Redesigning a nanobody against a bacterial XRE family transcriptional regulator

The target, an XRE family transcriptional regulator: MSRELQNSPDILARAFGDVLRSVRKERGLSQEELGDESGYHRTYVSLLERGLKSPSLQTIFQLAHALNTPPSKLLADVEGVMREMTP

The starting nanobody (both chains are numbered sequentially): QVQLQESGGGLVQAGGSLRLSCAASGSGVTFHVMGWYRQAPGKEREQVAGIMASGLAVYADSVKGRFTISRDNDTVYLQMNSLKPEDTAVYYCAAVQFSFSDSSSEKRYWGQGTQVTVSS

Structure prediction before any mutation:
Amino acid sequence: MSRELQNSPDILARAFGDVLRSVRKERGLSQEELGDESGYHRTYVSLLERGLKSPSLQTIFQLAHALNTPPSKLLADVEGVMREMTP
Amino acid sequence: QVQLQESGGGLVQAGGSLRLSCAASGSGVTFHVMGWYRQAPGKEREQVAGIMASGLAVYADSVKGRFTISRDNDTVYLQMNSLKPEDTAVYYCAAVQFSFSDSSSEKRYWGQGTQVTVSS
């Protein structure tokens, strides 16, 4: 098994996490406040922001609603980060 | 207004090392991705390395194992080791911020470039 497969980070999950954290901070919300507004525990929000969990479509919509941001906007930003991380 | 300033380029013999730096100024926001690109005479500009705000980095295959990108807030660095003549190029710093609006346009900023010349 190649070393890259064993040690490669999940770029998509990390990109989503970075975008999520960015929008949350822009809205002035703590992880706990975002969790309360979206229906998730603060620990799950933290796991998402660190790229350690991948969100379902339902989760993406609930987070976007809590952030007063279109889900399409979140995903467009994630796609943009992914493009910049593909040399 | 955002300004990117590169430093650290120059002339070096093959096998040598250089460290490039790039500081961004004039922005009140964190860039989602910063990175380094290069353009050799007669070639298209290519991405050398990119780094997320959280620190995850990617590299072009041609530089893996020899170059290391790192980031401290809005300052990005490129440590270039084991340099080869084919690394000769103008190196450009880039910083990318994705739009706050519903538009799909991104904000991309470029430095002026710094020349790296590797003699054989």

All structures and outcomes here come from computer modelling of the interface, and none has been checked by experiment.

1. What does S54Y/V96I do to the starting nanobody? S54 in CDR2 hydrogen-bonds to target R14 and D18, and V96 in CDR3 rests against target E84. Prediction: The mutant is strongly disfavored by the calculation. Y54 lies against target D18, R21 and S22 and keeps a backbone bond to D18, but the side-chain bonds vanish. I96 still touches E84, so losing serine's small, well-placed hydroxyl is the likelier cost.

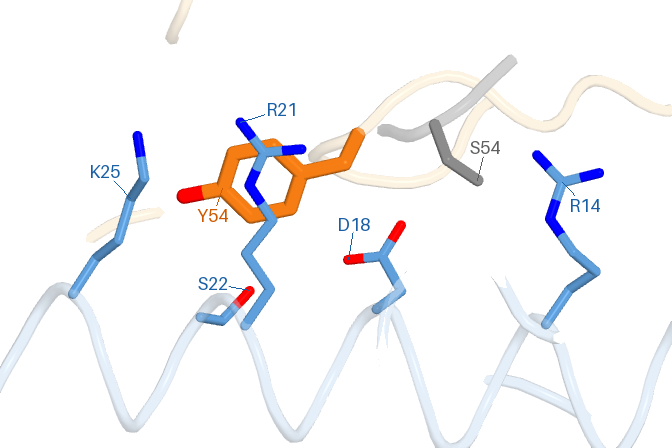
S54Y near target R14, D18, R21 and S22, with the old side chain gray, the new one orange and target residues blue. Dashes in these pictures mark polar contacts in a single prediction; some don't hold up in repeat predictions, and the text doesn't count them.

2. How does H32Y/V58F compare with the incumbent, still the starting design? H32 in CDR1 touches target V81, and V58 in CDR2 touches target M85 and P87. Prediction: It underperforms badly in silico. The model cannot place the binder reliably, so new contacts are unknown. One or both larger rings may crowd the interface.

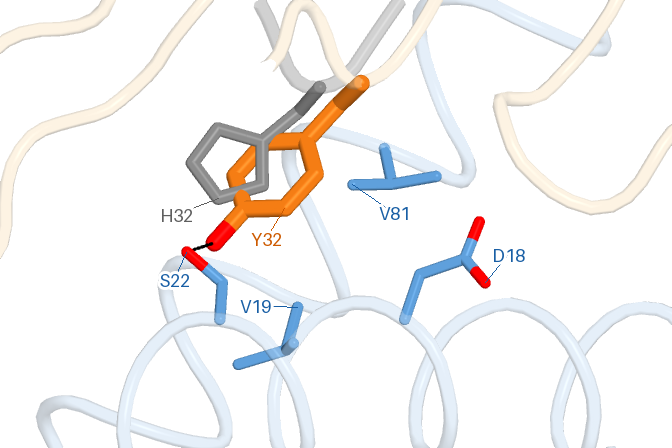
H32Y beside target D18, V19, S22 and V81.

3. What follows from I51D/F100L? I51 in CDR2 only grazes target M85, while F100 in CDR3 leans on target E26. Prediction: Predicted affinity falls. L100 contacts target V23 and E26, and D51 stays marginal, but binder S54 loses a hydrogen bond to target R14. A charge at a normally inward-facing hydrophobic position may unsettle CDR2, though either substitution could contribute.

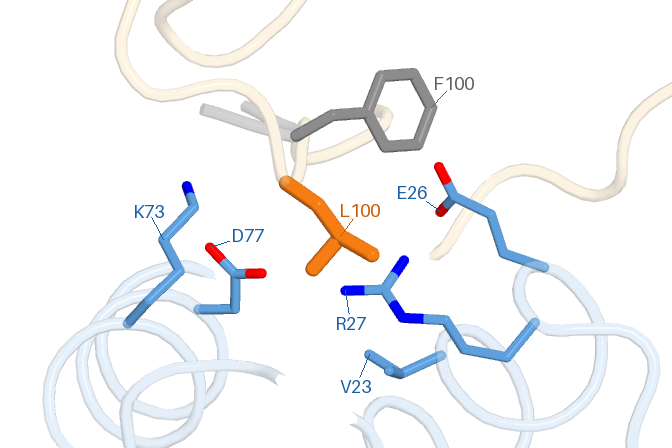
F100L among target V23, E26, R27 and K73.

4. What happens with F98L/F100S in CDR3? F98 covers target D77, G80 and V81, and F100 meets target E26. Prediction: Predicted affinity is about unchanged, and the incumbent stays. L98 touches only D77, while S100 hydrogen-bonds to E26. The new bond may offset lost packing, or neither ring may be essential here.

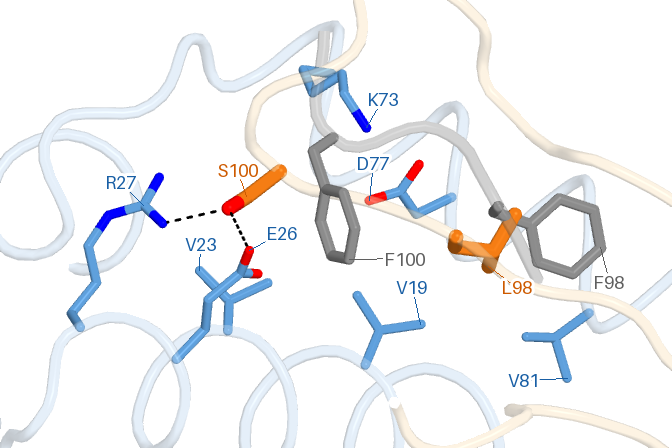
F98L/F100S with target V23, E26, D77 and V81.

5. How does V58F/E106Q fare? Binder V58 sits against target M85 and P87, and E106 in CDR3 forms a salt bridge with target R83 near the like-charged E84. Prediction: The calculation disfavors this mutant. Q106 trades the salt bridge for a hydrogen bond to target E84. F58 also reaches E84, while binder Q47 loses contact with target P87. The missing charge pair or crowding by the ring could be responsible.

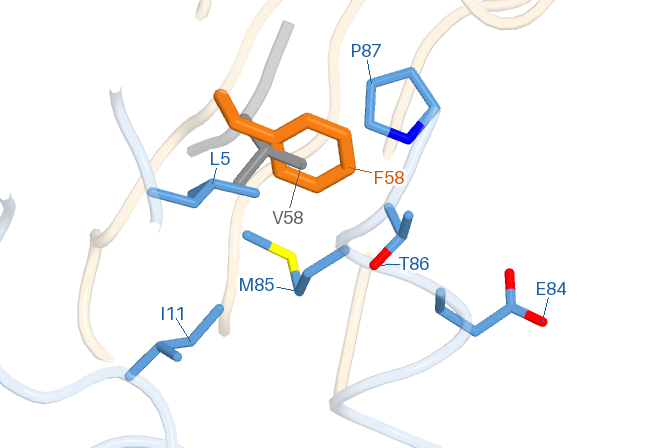
V58F next to target E84, M85 and P87.

6. What is the effect of A53Y/F98I? A53 in CDR2 brushes target D18, and binder F98 lies on target D77, G80 and V81. Prediction: Predicted affinity decreases. Y53 makes a backbone hydrogen bond to D18 and touches target R21, and I98 keeps the old ring's partners. These contacts do not explain the decline.

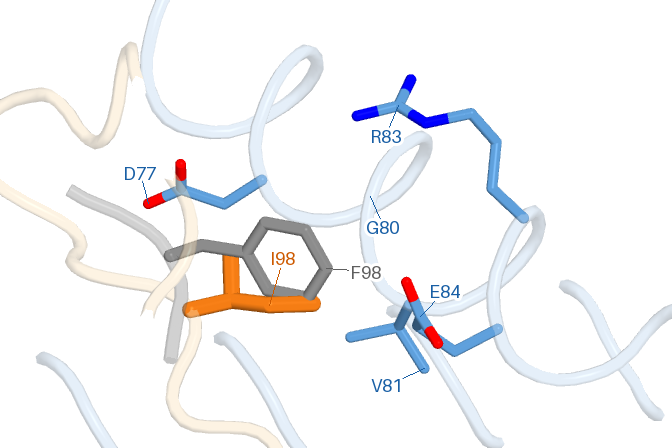
F98I facing target D77, G80 and V81.

7. What does V29F/S99D change? V29 in CDR1 has no lasting contact with the target, and S99 in CDR3 makes a backbone hydrogen bond to target K73. Prediction: Predicted affinity rises, and both substitutions enter the new incumbent. D99 forms a salt bridge with K73, despite lying near the acidic target D77. Binder Q97 gains a hydrogen bond to target S22, and binder F100 engages target A76 and D77, although binder E106 loses its salt bridge. Since F29 makes no steady contact either, D99 and a resettled CDR3 are the likelier cause, but neither substitution is tested alone.

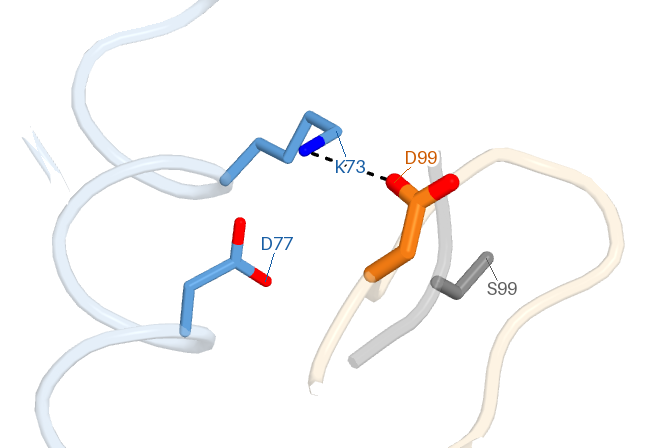
S99D alongside target K73 and D77.

8. How does S54Y/V58W affect the new incumbent? Binder S54 bonds to target R14 and D18 through both side chain and backbone, and binder V58 contacts target M85 and P87. Prediction: Predicted affinity falls steeply. No dependable binding arrangement emerges. As in the earlier mutants with rings at these positions, lost serine bonds and excess bulk are plausible causes.

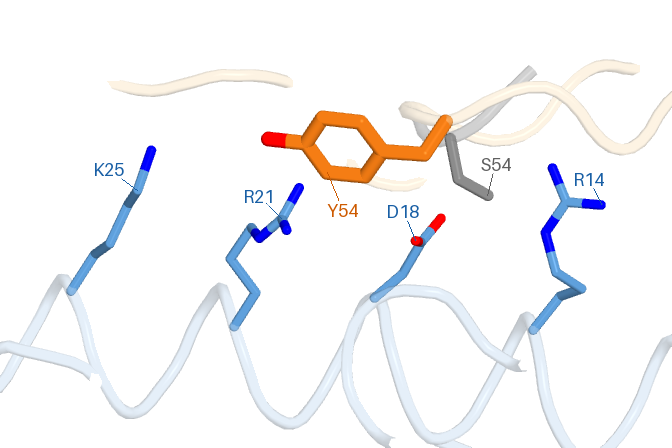
S54Y laid onto the earlier design's pose, near target R14, D18, R21 and K25.

9. What comes of G50I/Q97N? G50 in CDR2 is just within reach of target M85, and Q97 in CDR3 hydrogen-bonds to target S22. Prediction: The mutant underperforms by a wide margin in silico. Its placement is too uncertain to reveal contacts. Isoleucine may not fit where glycine sits, and the shorter asparagine may fall short of S22.

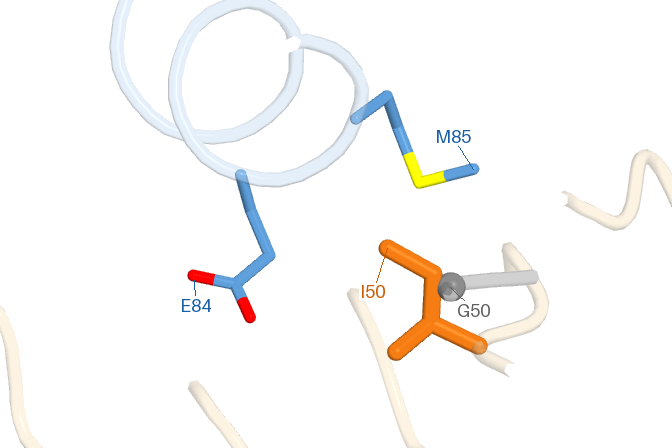
G50I close to target E84 and M85.

10. Where does M52L/A57L in CDR2 lead? M52 nestles among target R14, A15, V81 and M85, while A57 skims M85. Prediction: The calculation heavily disfavors the pair. It yields no trustworthy complex, so contacts cannot show whether the cost lies in reshaping position 52 or enlarging position 57.

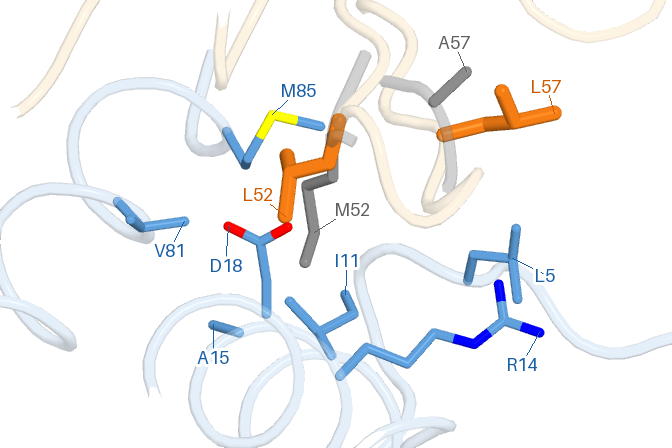
M52L/A57L with target R14, A15, V81 and M85.

11. What does the model make of G55A/F98Y? G55 in CDR2 hardly meets target R14, and binder F98 now spans target D77, G80, V81 and E84. Prediction: Predicted affinity decreases sharply. Y98 hydrogen-bonds to the backbone of G80 but leaves E84, and binder F100 loses its contact with target A76 and its bond to D77. The hydroxyl may shift CDR3, or the CDR2 turn may need glycine's flexibility.

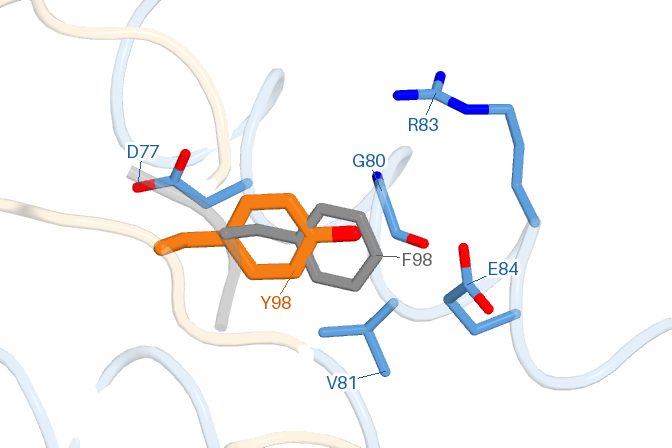
F98Y beside target D77, G80, V81 and E84.

12. How does A57R/F98A perform? Binder A57 lies at the fringe of target M85, and binder F98 rests along the target helix from D77 to E84. Prediction: It greatly underperforms the incumbent in silico. The model settles on no clear pose. Alanine probably gives up most of the ring's packing, and the long, charged arginine may add its own penalty.

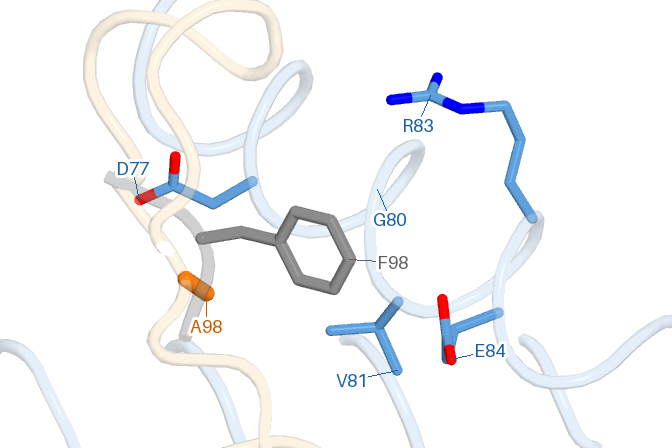
F98A laid onto the earlier design's pose, near target D77, G80, V81 and E84.

13. What results from V58K/F98Y? Binder V58 touches target M85 and P87, and binder F98 touches target D77, G80, V81 and E84. Prediction: There is a large fall in predicted affinity. Both residues keep those partners, K58 hydrogen-bonds to the M85 backbone, and Y98 bonds to E84 and the G80 backbone. Contacts alone do not account for the loss, but burying polar groups may cost more than their bonds repay.

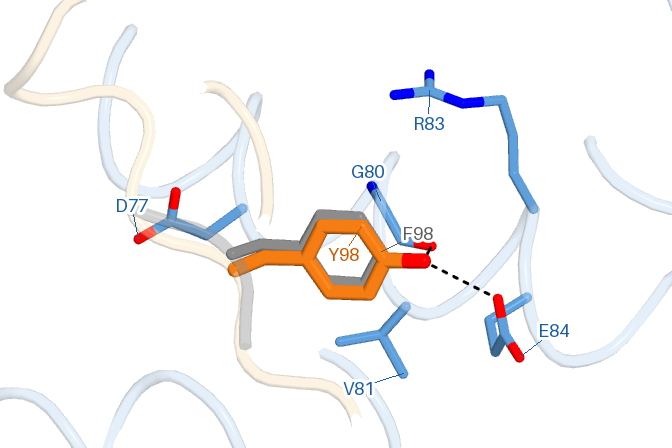
F98Y among target D77, G80, V81, R83 and E84.

14. What difference does Y59I/D99Q make? Y59 in CDR2 grazes target P87, and binder D99 pairs with target K73. Prediction: The mutant is disfavored by the calculation. Q99 offers K73 only a backbone hydrogen bond, and binder F100 loses its contact with target A76 and its bond to D77. This supports a role for aspartate at 99, though removing the tyrosine could also matter.

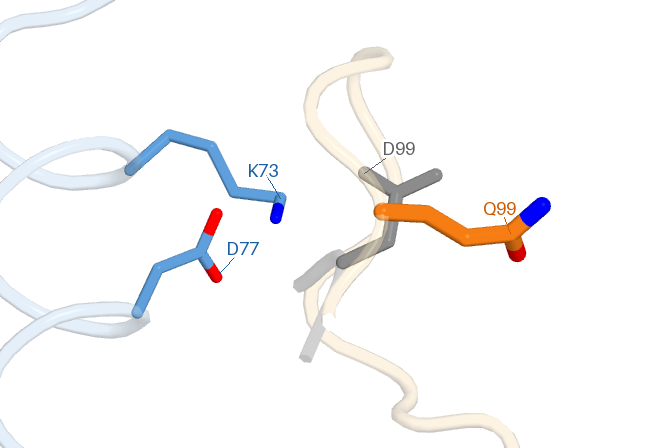
D99Q with target K73 and D77.

15. How does the interface respond to A53G/F98Y? Binder A53 now makes a backbone hydrogen bond to target D18, and binder F98 lies over target D77, G80, V81 and E84. Prediction: Predicted affinity falls far below the incumbent's. The binder's position cannot be assigned with confidence. Glycine may loosen CDR2, but tyrosine at 98 is also suspect, having accompanied a large loss in each pairing.

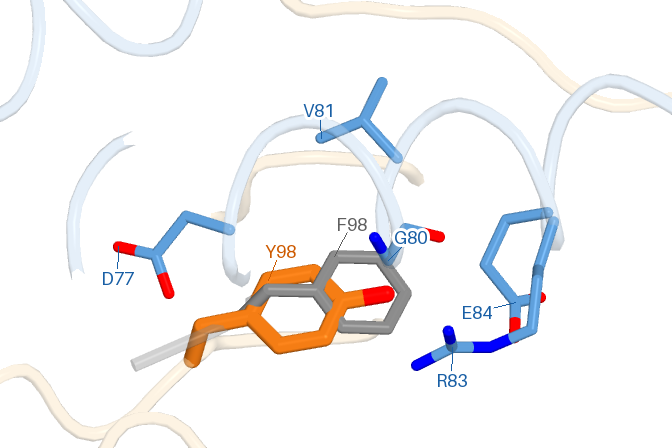
F98Y near target D77, G80, V81 and E84.

16. What about M52I/S101D? Binder M52 contacts target R14, A15, V81 and M85, and S101 in CDR3 brushes target K73. Prediction: This mutant underperforms in silico. I52 touches target R14, D18 and M85. D101 forms a salt bridge with target R27 but sits near the acidic E26, and binder Q97 loses its bond to target S22. Charge repulsion or isoleucine's branching near the backbone may outweigh the new bridge.

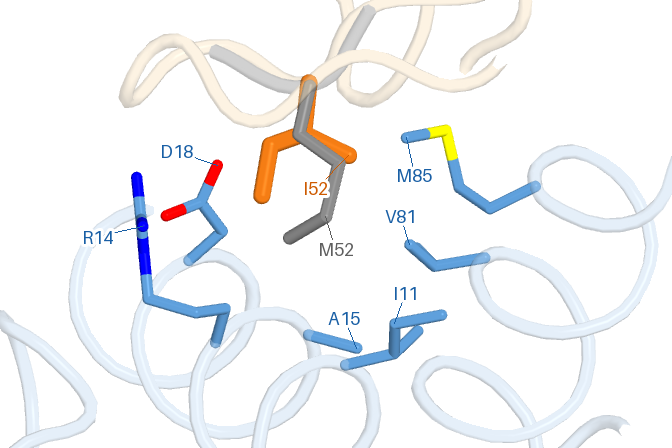
M52I amid target R14, A15, D18, V81 and M85.

17. How does H32L/M52L compare? Binder H32 touches target V81, and binder M52 touches target R14, A15, V81 and M85. Prediction: Predicted affinity increases, and both substitutions are kept. L32 lies against target D18 and V19, and L52 against target R14, D18 and M85. Binder V33 regains target V81 and binder F100 reaches target S22, while binder Q97 loses its bond there. The leucines may fit the nonpolar parts of this surface more snugly, though their effects cannot be separated. The result also points to A57L as the likelier liability in mutant 10.

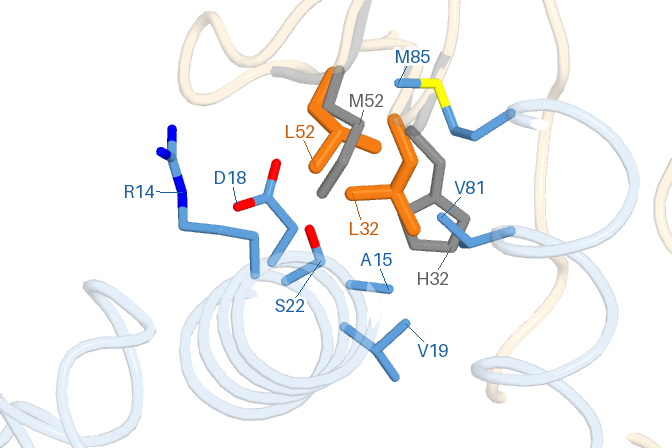
H32L/M52L with target R14, D18, V19, V81 and M85.

The best design overall carries V29F/H32L/M52L/S99D and far outperforms the start in silico, with moderate confidence in its modelled interface: QVQLQESGGGLVQAGGSLRLSCAASGSGFTFLVMGWYRQAPGKEREQVAGILASGLAVYADSVKGRFTISRDNDTVYLQMNSLKPEDTAVYYCAAVQFDFSDSSSEKRYWGQGTQVTVSS

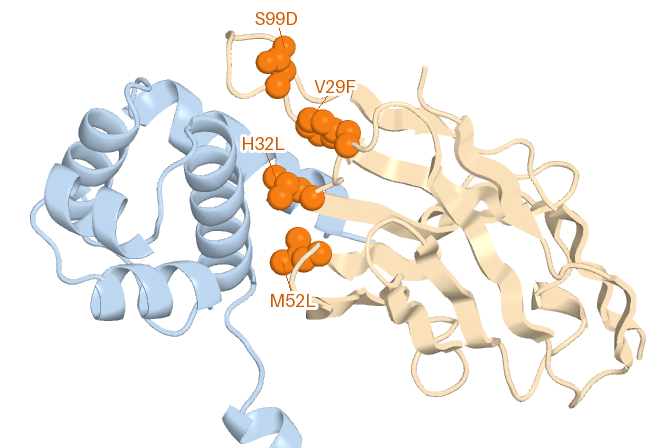
The whole final complex, with the target pale blue, the binder pale orange and side chains that differ from the start as orange spheres.

The predictions favor a binder that spans two helical stretches of this target, I11 to R27 and K73 to M85, with moderately sized hydrophobic side chains. Binder L32, L52 and L56 cover target residues from I11 to V19, while binder V33, V58 and V96 cover those from V81 to P87. Binder F98 rests on target D77, G80 and V81, and binder F100 bridges both stretches, although leucine and serine together are tolerated at those two positions in the starting design.

Around this packing, the favored polar groups are a serine at binder position 54, bonding to target R14 and D18, and an aspartate at 99 near target K73, though the final model shows only a backbone bond there. Binder E106 and R108 form salt bridges with target R83 and E84 respectively, and framework Q47 bonds to the backbone of that same E84.

The predictions disfavor mutants with tyrosine at binder positions 32, 54 or 98, alanine at 98, aromatics or lysine at 58, a charge at 51, or larger residues at 50, 55 and 57. Because substitutions are always tested in pairs, the warnings are firmest where they recur, at 54, 57, 58 and 98.